# A nanobody against a bacterial response regulator

An isoleucine on a helix, reached by both CDR2 and CDR3 of the starting nanobody, marks the center of this site on a bacterial response regulator. All structures and binding changes described here are computed predictions rather than experimental observations.

Target sequence: MRQPKILLVDDVDYSRQLLRNNIMSLAGTKLLKTRHFNFFNAGTANEANILFRLHQPDVVFLDIELPDHSGLELLAQFKQQKPECCIVMISGASTLENVTQSIKMGAATFIVKPFSGDKILAAMRLMEKQFYGQLTQDPI

Starting nanobody: EVQLVESGGGLVQAGGSLRLFCAASGFTFGDYAMAWLRQAPGKRREWVALIFPYGNTLYADSVKDRFTISRDNAKNTVSLQMNSLKPEDTAIYFCARIAPGEDELWGQGTQVTVSS

Computed backbone of the complex, before any changes:
Amino acid sequence: MRQPKILLVDDVDYSRQLLRNNIMSLAGTKLLKTRHFNFFNAGTANEANILFRLHQPDVVFLDIELPDHSGLELLAQFKQQKPECCIVMISGASTLENVTQSIKMGAATFIVKPFSGDKILAAMRLMEKQFYGQLTQDPI
Amino acid sequence: EVQLVESGGGLVQAGGSLRLFCAASGFTFGDYAMAWLRQAPGKRREWVALIFPYGNTLYADSVKDRFTISRDNAKNTVSLQMNSLKPEDTAIYFCARIAPGEDELWGQGTQVTVSS
Repeated sequence: MRQPKILLVDDVDYSRQLLRNNIMSLAGTKLLKTRHFNFFNAGTANEANILFRLHQPDVVFLDIELPDHSGLELLAQFKQQKPECCIVMISGASTLENVTQSIKMGAATFIVKPFSGDKILAAMRLMEKQFYGQLTQDPI
Repeated sequence: EVQLVESGGGLVQAGGSLRLFCAASGFTFGDYAMAWLRQAPGKRREWVALIFPYGNTLYADSVKDRFTISRDNAKNTVSLQMNSLKPEDTAIYFCARIAPGEDELWGQGTQVTVSS
């Protein structure tokens, strides 16, 4: 059984480290089935696009506010390329319009900063539901 | 068939409280984000509150700290507790299901009228 690939997309290094640390903290608990992940980091939309094509991640944590392009543009592009990818949108500020639009575009869920263990756990359970459901249907 | 039925509306004095309910059927309720919207006379429909399948919530600024959205997945209901009501909260309130790749689906609405 392969390890899930996680792409973290945020222009702030501290935010990516905090998110990774929260995911790692949850990994060994009874609350998640998954113990190990392959992480990839992007600070811009262009870097995220390259890493997405190269690694075909199972989960993307995707900040809306990126220096070069909106994360909403990436959401649309990534869901077109890999519909089964679990994409979790992240924002420091939210409007209900942005959140509802993200869900309609195929985001699995939305996290408003600051990160918390409960918010990240909910997102990881959605990832596990989709990732392990997809593995049972793959012809490997 | 998917159905959303709102209830609990009525007339209330400013500063009062109401609790709205939405009964859902025809789909796997626990898998969907649910929301409340409202539409005042002559105004555009606006989002009020949203609750994700695992309980995360978001609110419009105008209702933050006064309204609380919650869900009961065992009963297939979503509710909206409205406290400290103001005349500007007067509207028809709609319950909505939000799904990937689909337009939102909502019910017929329930009227809330807040008198001064």

Residues are numbered sequentially along each chain, without an antibody numbering scheme. The central isoleucine is target Ile103, covered by binder Phe52 and Ile98. Binder Trp47, Leu50 and Leu58 meet the same helix around Leu96, Val99 and Thr100. Salt bridges join binder Asp31 to target Lys129 and binder Glu104 to target Lys104.

Every replacement is made in the binder. Each mutant is built from and compared with the reference, the best design so far.

## 1. Positions 50 and 101

Leu50 to Ala in CDR2, with Gly101 to Ser in CDR3, is predicted to weaken binding greatly. In the reference, Leu50 rests against target Val99, and Gly101 forms a backbone-to-backbone hydrogen bond with target Lys104. The mutant cannot be placed reliably. Alanine may leave a gap, or serine may restrict a turn that glycine permits.

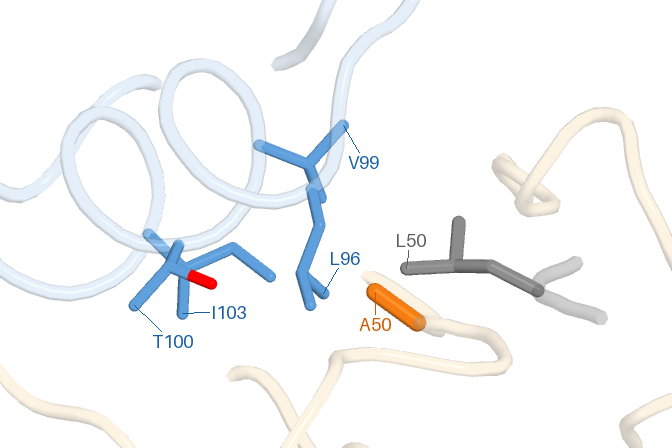
Leu50 to Ala near target Leu96, Val99, Thr100 and Ile103, with the old side chain gray, the new one orange and target residues blue. Only one of the repeated predictions is pictured each time, with dashes for its possible hydrogen bonds; some don't hold up in repeat predictions, and the text doesn't count them.

## 2. Positions 50 and 58

With Leu50 to Val and Leu58 to Glu, both in CDR2, computed binding is essentially unchanged. The shorter Val50 only grazes target Val99. Glu58 gives up leucine's contact with Val99 but gains a salt bridge to target Lys119 and a hydrogen bond to the Val112 backbone. The binder shifts and loses its bridge to target Lys129, so gains and losses may cancel. The reference stays.

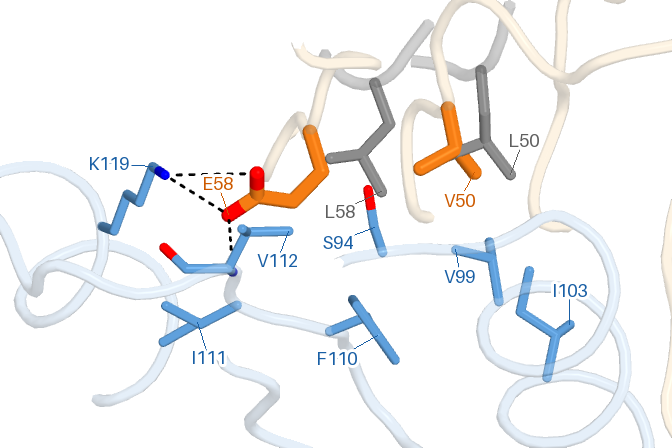
Leu58 to Glu and Leu50 to Val near target Val99, Phe110, Val112 and Lys119.

## 3. Positions 31 and 100

Asp31 to Tyr in CDR1, together with Pro100 to Trp in CDR3, scores below the reference in predicted binding. Tyrosine removes the charge that pairs with target Lys129. Tryptophan adds bulk where proline only brushes target Ile103, Lys104 and Gly106. With no dependable model of the complex, the two effects cannot be separated.

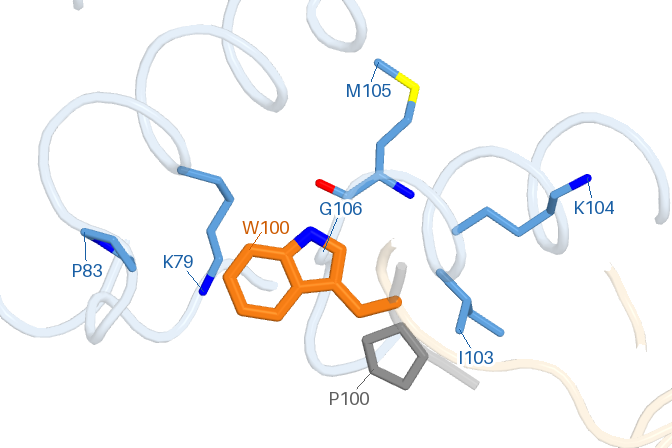
Pro100 to Trp near target Ile103, Lys104, Met105 and Gly106.

## 4. Positions 59 and 103

The predicted effect of Tyr59 to Ser in CDR2 and Asp103 to Glu in CDR3 is neutral. Both residues at position 59 make only marginal contact with target Leu96. Asp103 has no stable partner, and the longer glutamate just reaches target Lys104. Little changes at the interface, and neither replacement is kept.

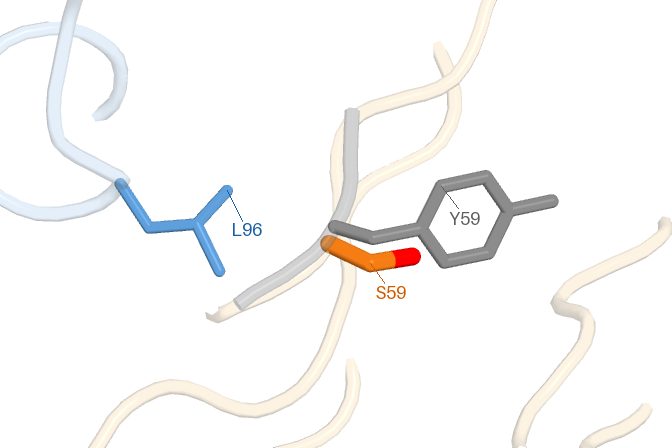
Tyr59 to Ser beside target Leu96.

## 5. Positions 58 and 102

Leu58 to Lys, paired with Glu102 to Leu in CDR3, is computed to be unfavorable, and the mutant's placement is uncertain. Leu58 lies against target Val99 and Val112. A lysine here brings charge to a hydrophobic patch and may be repelled by target Lys119, which pairs with glutamate in mutant 2. Glu102 only skims target Lys104, but its loss could also matter.

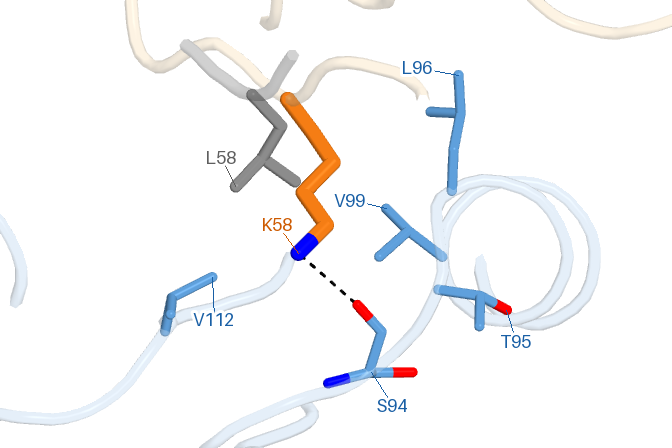
Leu58 to Lys near target Leu96, Val99 and Val112.

## 6. Positions 31 and 54

Asp31 to Thr and the CDR2 replacement Tyr54 to Phe leave predicted binding about level. Threonine loses the bridge to target Lys129 and finds no other partner. Phenylalanine keeps tyrosine's contact with target Leu126, though not with Ala122. Either the bridge is dispensable or the new ring compensates. The reference is unchanged.

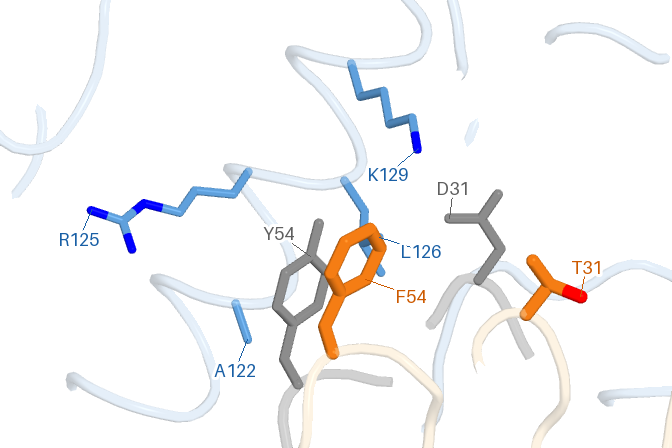
Tyr54 to Phe and Asp31 to Thr near target Ala122, Arg125, Leu126 and Lys129.

## 7. Positions 59, 99 and 100

Combining Tyr59 to Val, Ala99 to Gln and Pro100 to Trp sends computed binding sharply down. All three original residues touch the target lightly, and the mutant yields no trustworthy complex. Both CDR3 replacements enlarge side chains beside target Ile103 and Lys104. Since Trp100 also appears in mutant 3, crowding or the loss of proline's rigidity is a plausible cause.

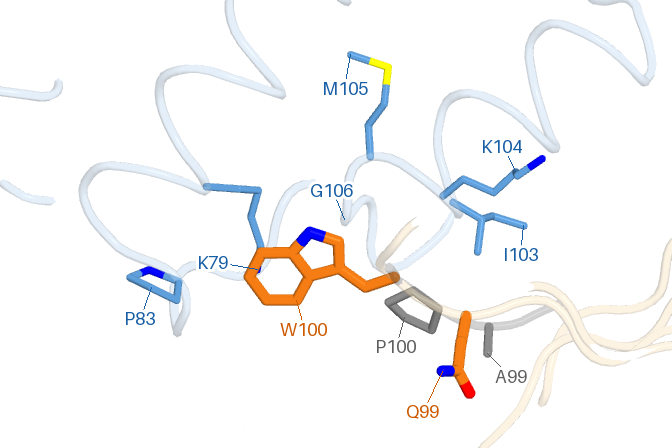
Pro100 to Trp and Ala99 to Gln near target Ile103, Lys104, Met105 and Gly106.

## 8. Positions 54 and 103

For Tyr54 to Gly with Asp103 to Pro, the predicted effect is negative. Glycine removes the ring that covers target Ala122 and Leu126. Asp103 has no lasting contact to lose, but proline could distort CDR3. No reliable arrangement emerges to distinguish these explanations.

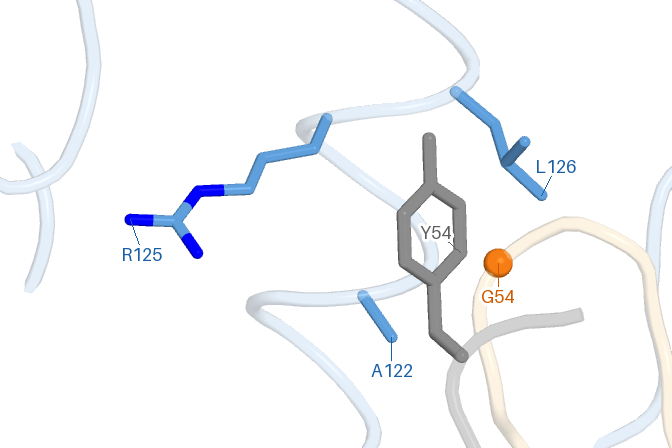
Tyr54 to Gly near target Ala122, Arg125 and Leu126.

## 9. Positions 54 and 98

Tyr54 to Phe, this time with Ile98 to Leu in CDR3, is predicted to strengthen binding. The ring, now without its hydroxyl, lies against target Ala122 and Arg125 instead of Ala122 and Leu126. Leu98 covers target Thr100 and Ile103, as isoleucine does.

Elsewhere, binder Trp47 gains a hydrogen bond to target Thr100, and binder Leu50 and Pro100 reach target Leu96 and Ala107, respectively. This suggests a closer overall fit, though neither replacement can claim it alone. Both enter the new reference.

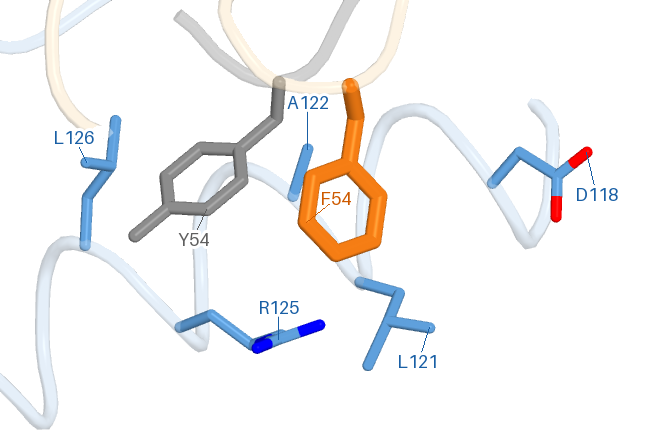
Tyr54 to Phe near target Ala122, Arg125 and Leu126.

## 10. Positions 98 and 103

Leu98 to Asn with Asp103 to Gly scores far below the reference in predicted binding, and the complex is no longer well defined. Asparagine puts a polar amide where leucine covers target Thr100 and Ile103. Glycine removes a salt bridge to target Lys104 that Asp103 makes in the current reference. Either loss could be costly.

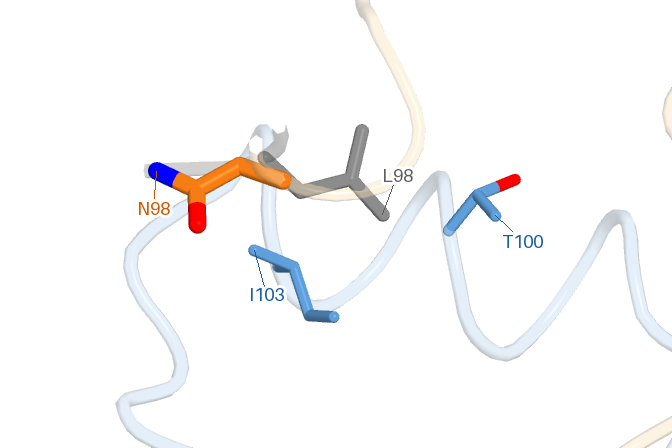
Leu98 to Asn near target Thr100 and Ile103, with the mutant laid onto the reference pose.

## 11. Positions 32, 58 and 102

Tyr32 to Arg in CDR1, Leu58 to Ile and Glu102 to Arg are together computed to be favorable. Tyr32 has no steady partner, whereas arginine forms a salt bridge with target Asp138 and a hydrogen bond to the Thr136 backbone. Binder Phe27 and Arg97 also reach Asp138.

Ile58 keeps target Val99 and exchanges Val112 for Leu96. Arg102, like the glutamate before it, makes only glancing contacts. Engaging the target's C-terminal tail is a likely source of the gain, although no mutant isolates it. All three replacements carry forward.

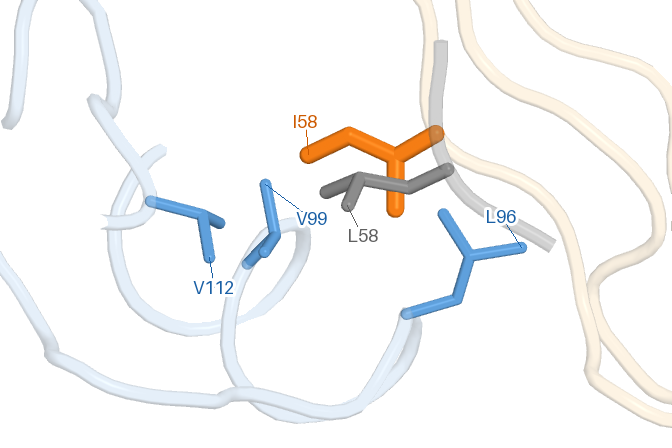
Leu58 to Ile near target Leu96, Val99 and Val112.

## 12. Positions 28 and 31

Computed binding holds steady with Thr28 to Pro and Asp31 to Phe, both in CDR1. Proline loses threonine's hydrogen bond to target Thr136. Phenylalanine cannot form the salt bridge, but it lies along target Lys129 and Leu135, so nonpolar contact may substitute for charge pairing. Neither replacement is adopted.

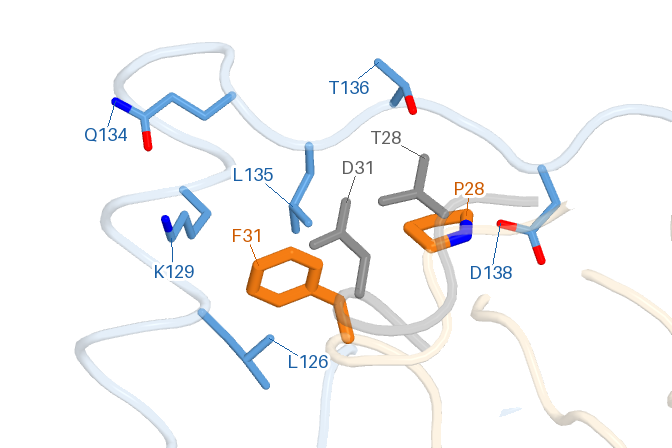
Asp31 to Phe and Thr28 to Pro near target Lys129, Leu135, Thr136 and Asp138.

## 13. Positions 28 and 29

When Thr28 to Pro accompanies Phe29 to Thr, computed binding goes down. The hydrogen bond to target Thr136 disappears again, and neither residue at position 29 has a steady target contact. Binder Arg32 also loses its hydrogen bond to Thr136, and both it and Phe27 lose packing against target Asp138. The pair may reshape CDR1 and loosen its hold on the tail.

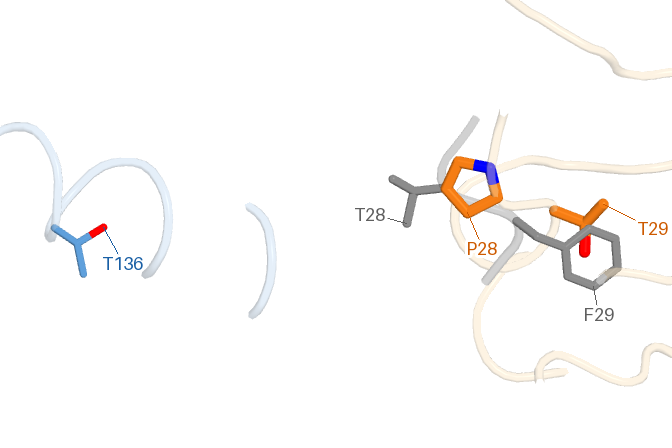
Thr28 to Pro and Phe29 to Thr near target Thr136.

## 14. Positions 31, 101 and 102

The predicted effect of Asp31 to Asn, Gly101 to Asn and Arg102 to Glu is strongly negative. Asn31 lacks the charge for target Lys129, and Glu102 places an acid near target Asp138. Gly101 makes backbone hydrogen bonds with target Ile103 and Lys104 in the reference. As in mutant 1, replacing it coincides with an unresolved complex, suggesting that this close approach needs glycine.

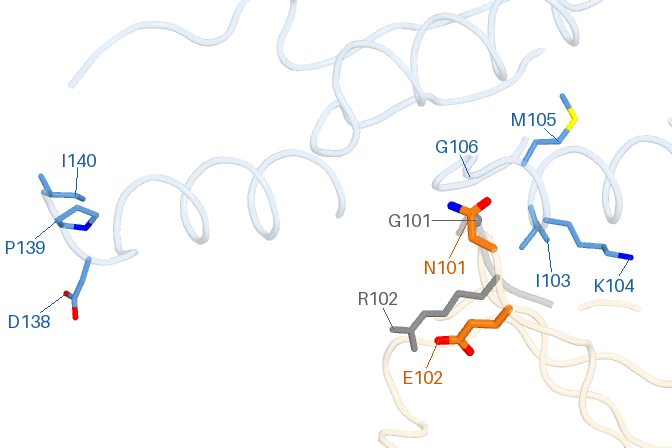
Gly101 to Asn and Arg102 to Glu near target Ile103, Lys104, Gly106 and Asp138.

## 15. Positions 29 and 103

With Phe29 to Thr and Asp103 to Glu, computed binding goes up. Position 29 still has no steady partner. Glu103 retains the salt bridge to target Lys104 and, one methylene longer, also lies against that residue. Binder Asn56 trades contact with target Lys119 for a hydrogen bond to the Phe110 backbone.

Neither replacement accompanies a gain in its earlier appearance, in mutants 13 and 4, so the benefit seems to depend on context. This mutant becomes the reference.

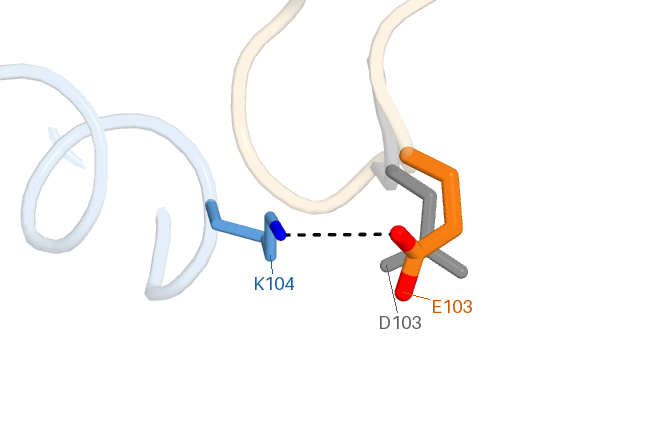
Asp103 to Glu beside target Lys104.

## 16. Positions 32 and 58

Arg32 to Leu with Ile58 to Val is predicted to weaken binding severely. Leucine loses both the bridge to target Asp138 and the hydrogen bond to Thr136. Ile58 contacts target Leu96, Val99 and Phe110, while the smaller valine merely brushes Thr109 and Phe110. The binder shifts and sheds further tail contacts, consistent with losing support on both sides of the site.

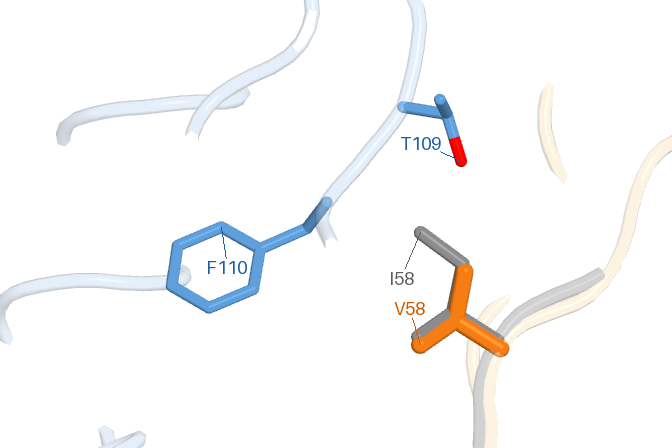
Ile58 to Val near target Thr109 and Phe110, with the old binder laid onto the new pose.

## What the target wants

Mutant 15 is the best design, with a confidently modelled interface and predicted binding far above the start. It carries Phe29 to Thr, Tyr32 to Arg, Tyr54 to Phe, Leu58 to Ile, Ile98 to Leu, Glu102 to Arg and Asp103 to Glu.

Final nanobody: EVQLVESGGGLVQAGGSLRLFCAASGFTTGDRAMAWLRQAPGKRREWVALIFPFGNTIYADSVKDRFTISRDNAKNTVSLQMNSLKPEDTAIYFCARLAPGREELWGQGTQVTVSS

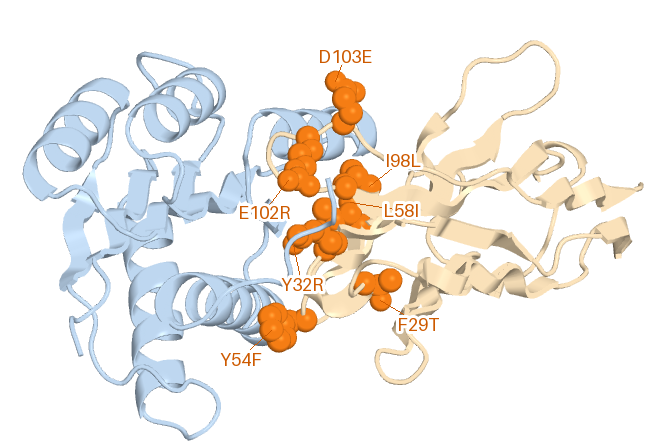
The final complex, with the target pale blue, the binder pale orange and side chains that differ from the start as orange spheres.

The predictions favor substantial hydrophobic side chains at binder positions 47, 50, 52, 58 and 98, covering the target helix from Leu96 to Ile103 and the adjacent Phe110. They also favor an aromatic ring at position 54 against target Ala122, Arg125 and Leu126.

Around this core, they favor complementary charges: binder Arg32 and Arg97 for target Asp138, and acids at binder positions 103 and 104 for target Lys104. Binder Asp31 suits target Lys129 but appears replaceable.

Because replacements come in combinations, the cautions are inferences. The predictions argue against replacing binder Gly101, putting tryptophan at 100, removing the charge at 32, or shrinking 50 to alanine or 54 to glycine. They likewise disfavor lysine or valine at 58 and a polar residue at 98.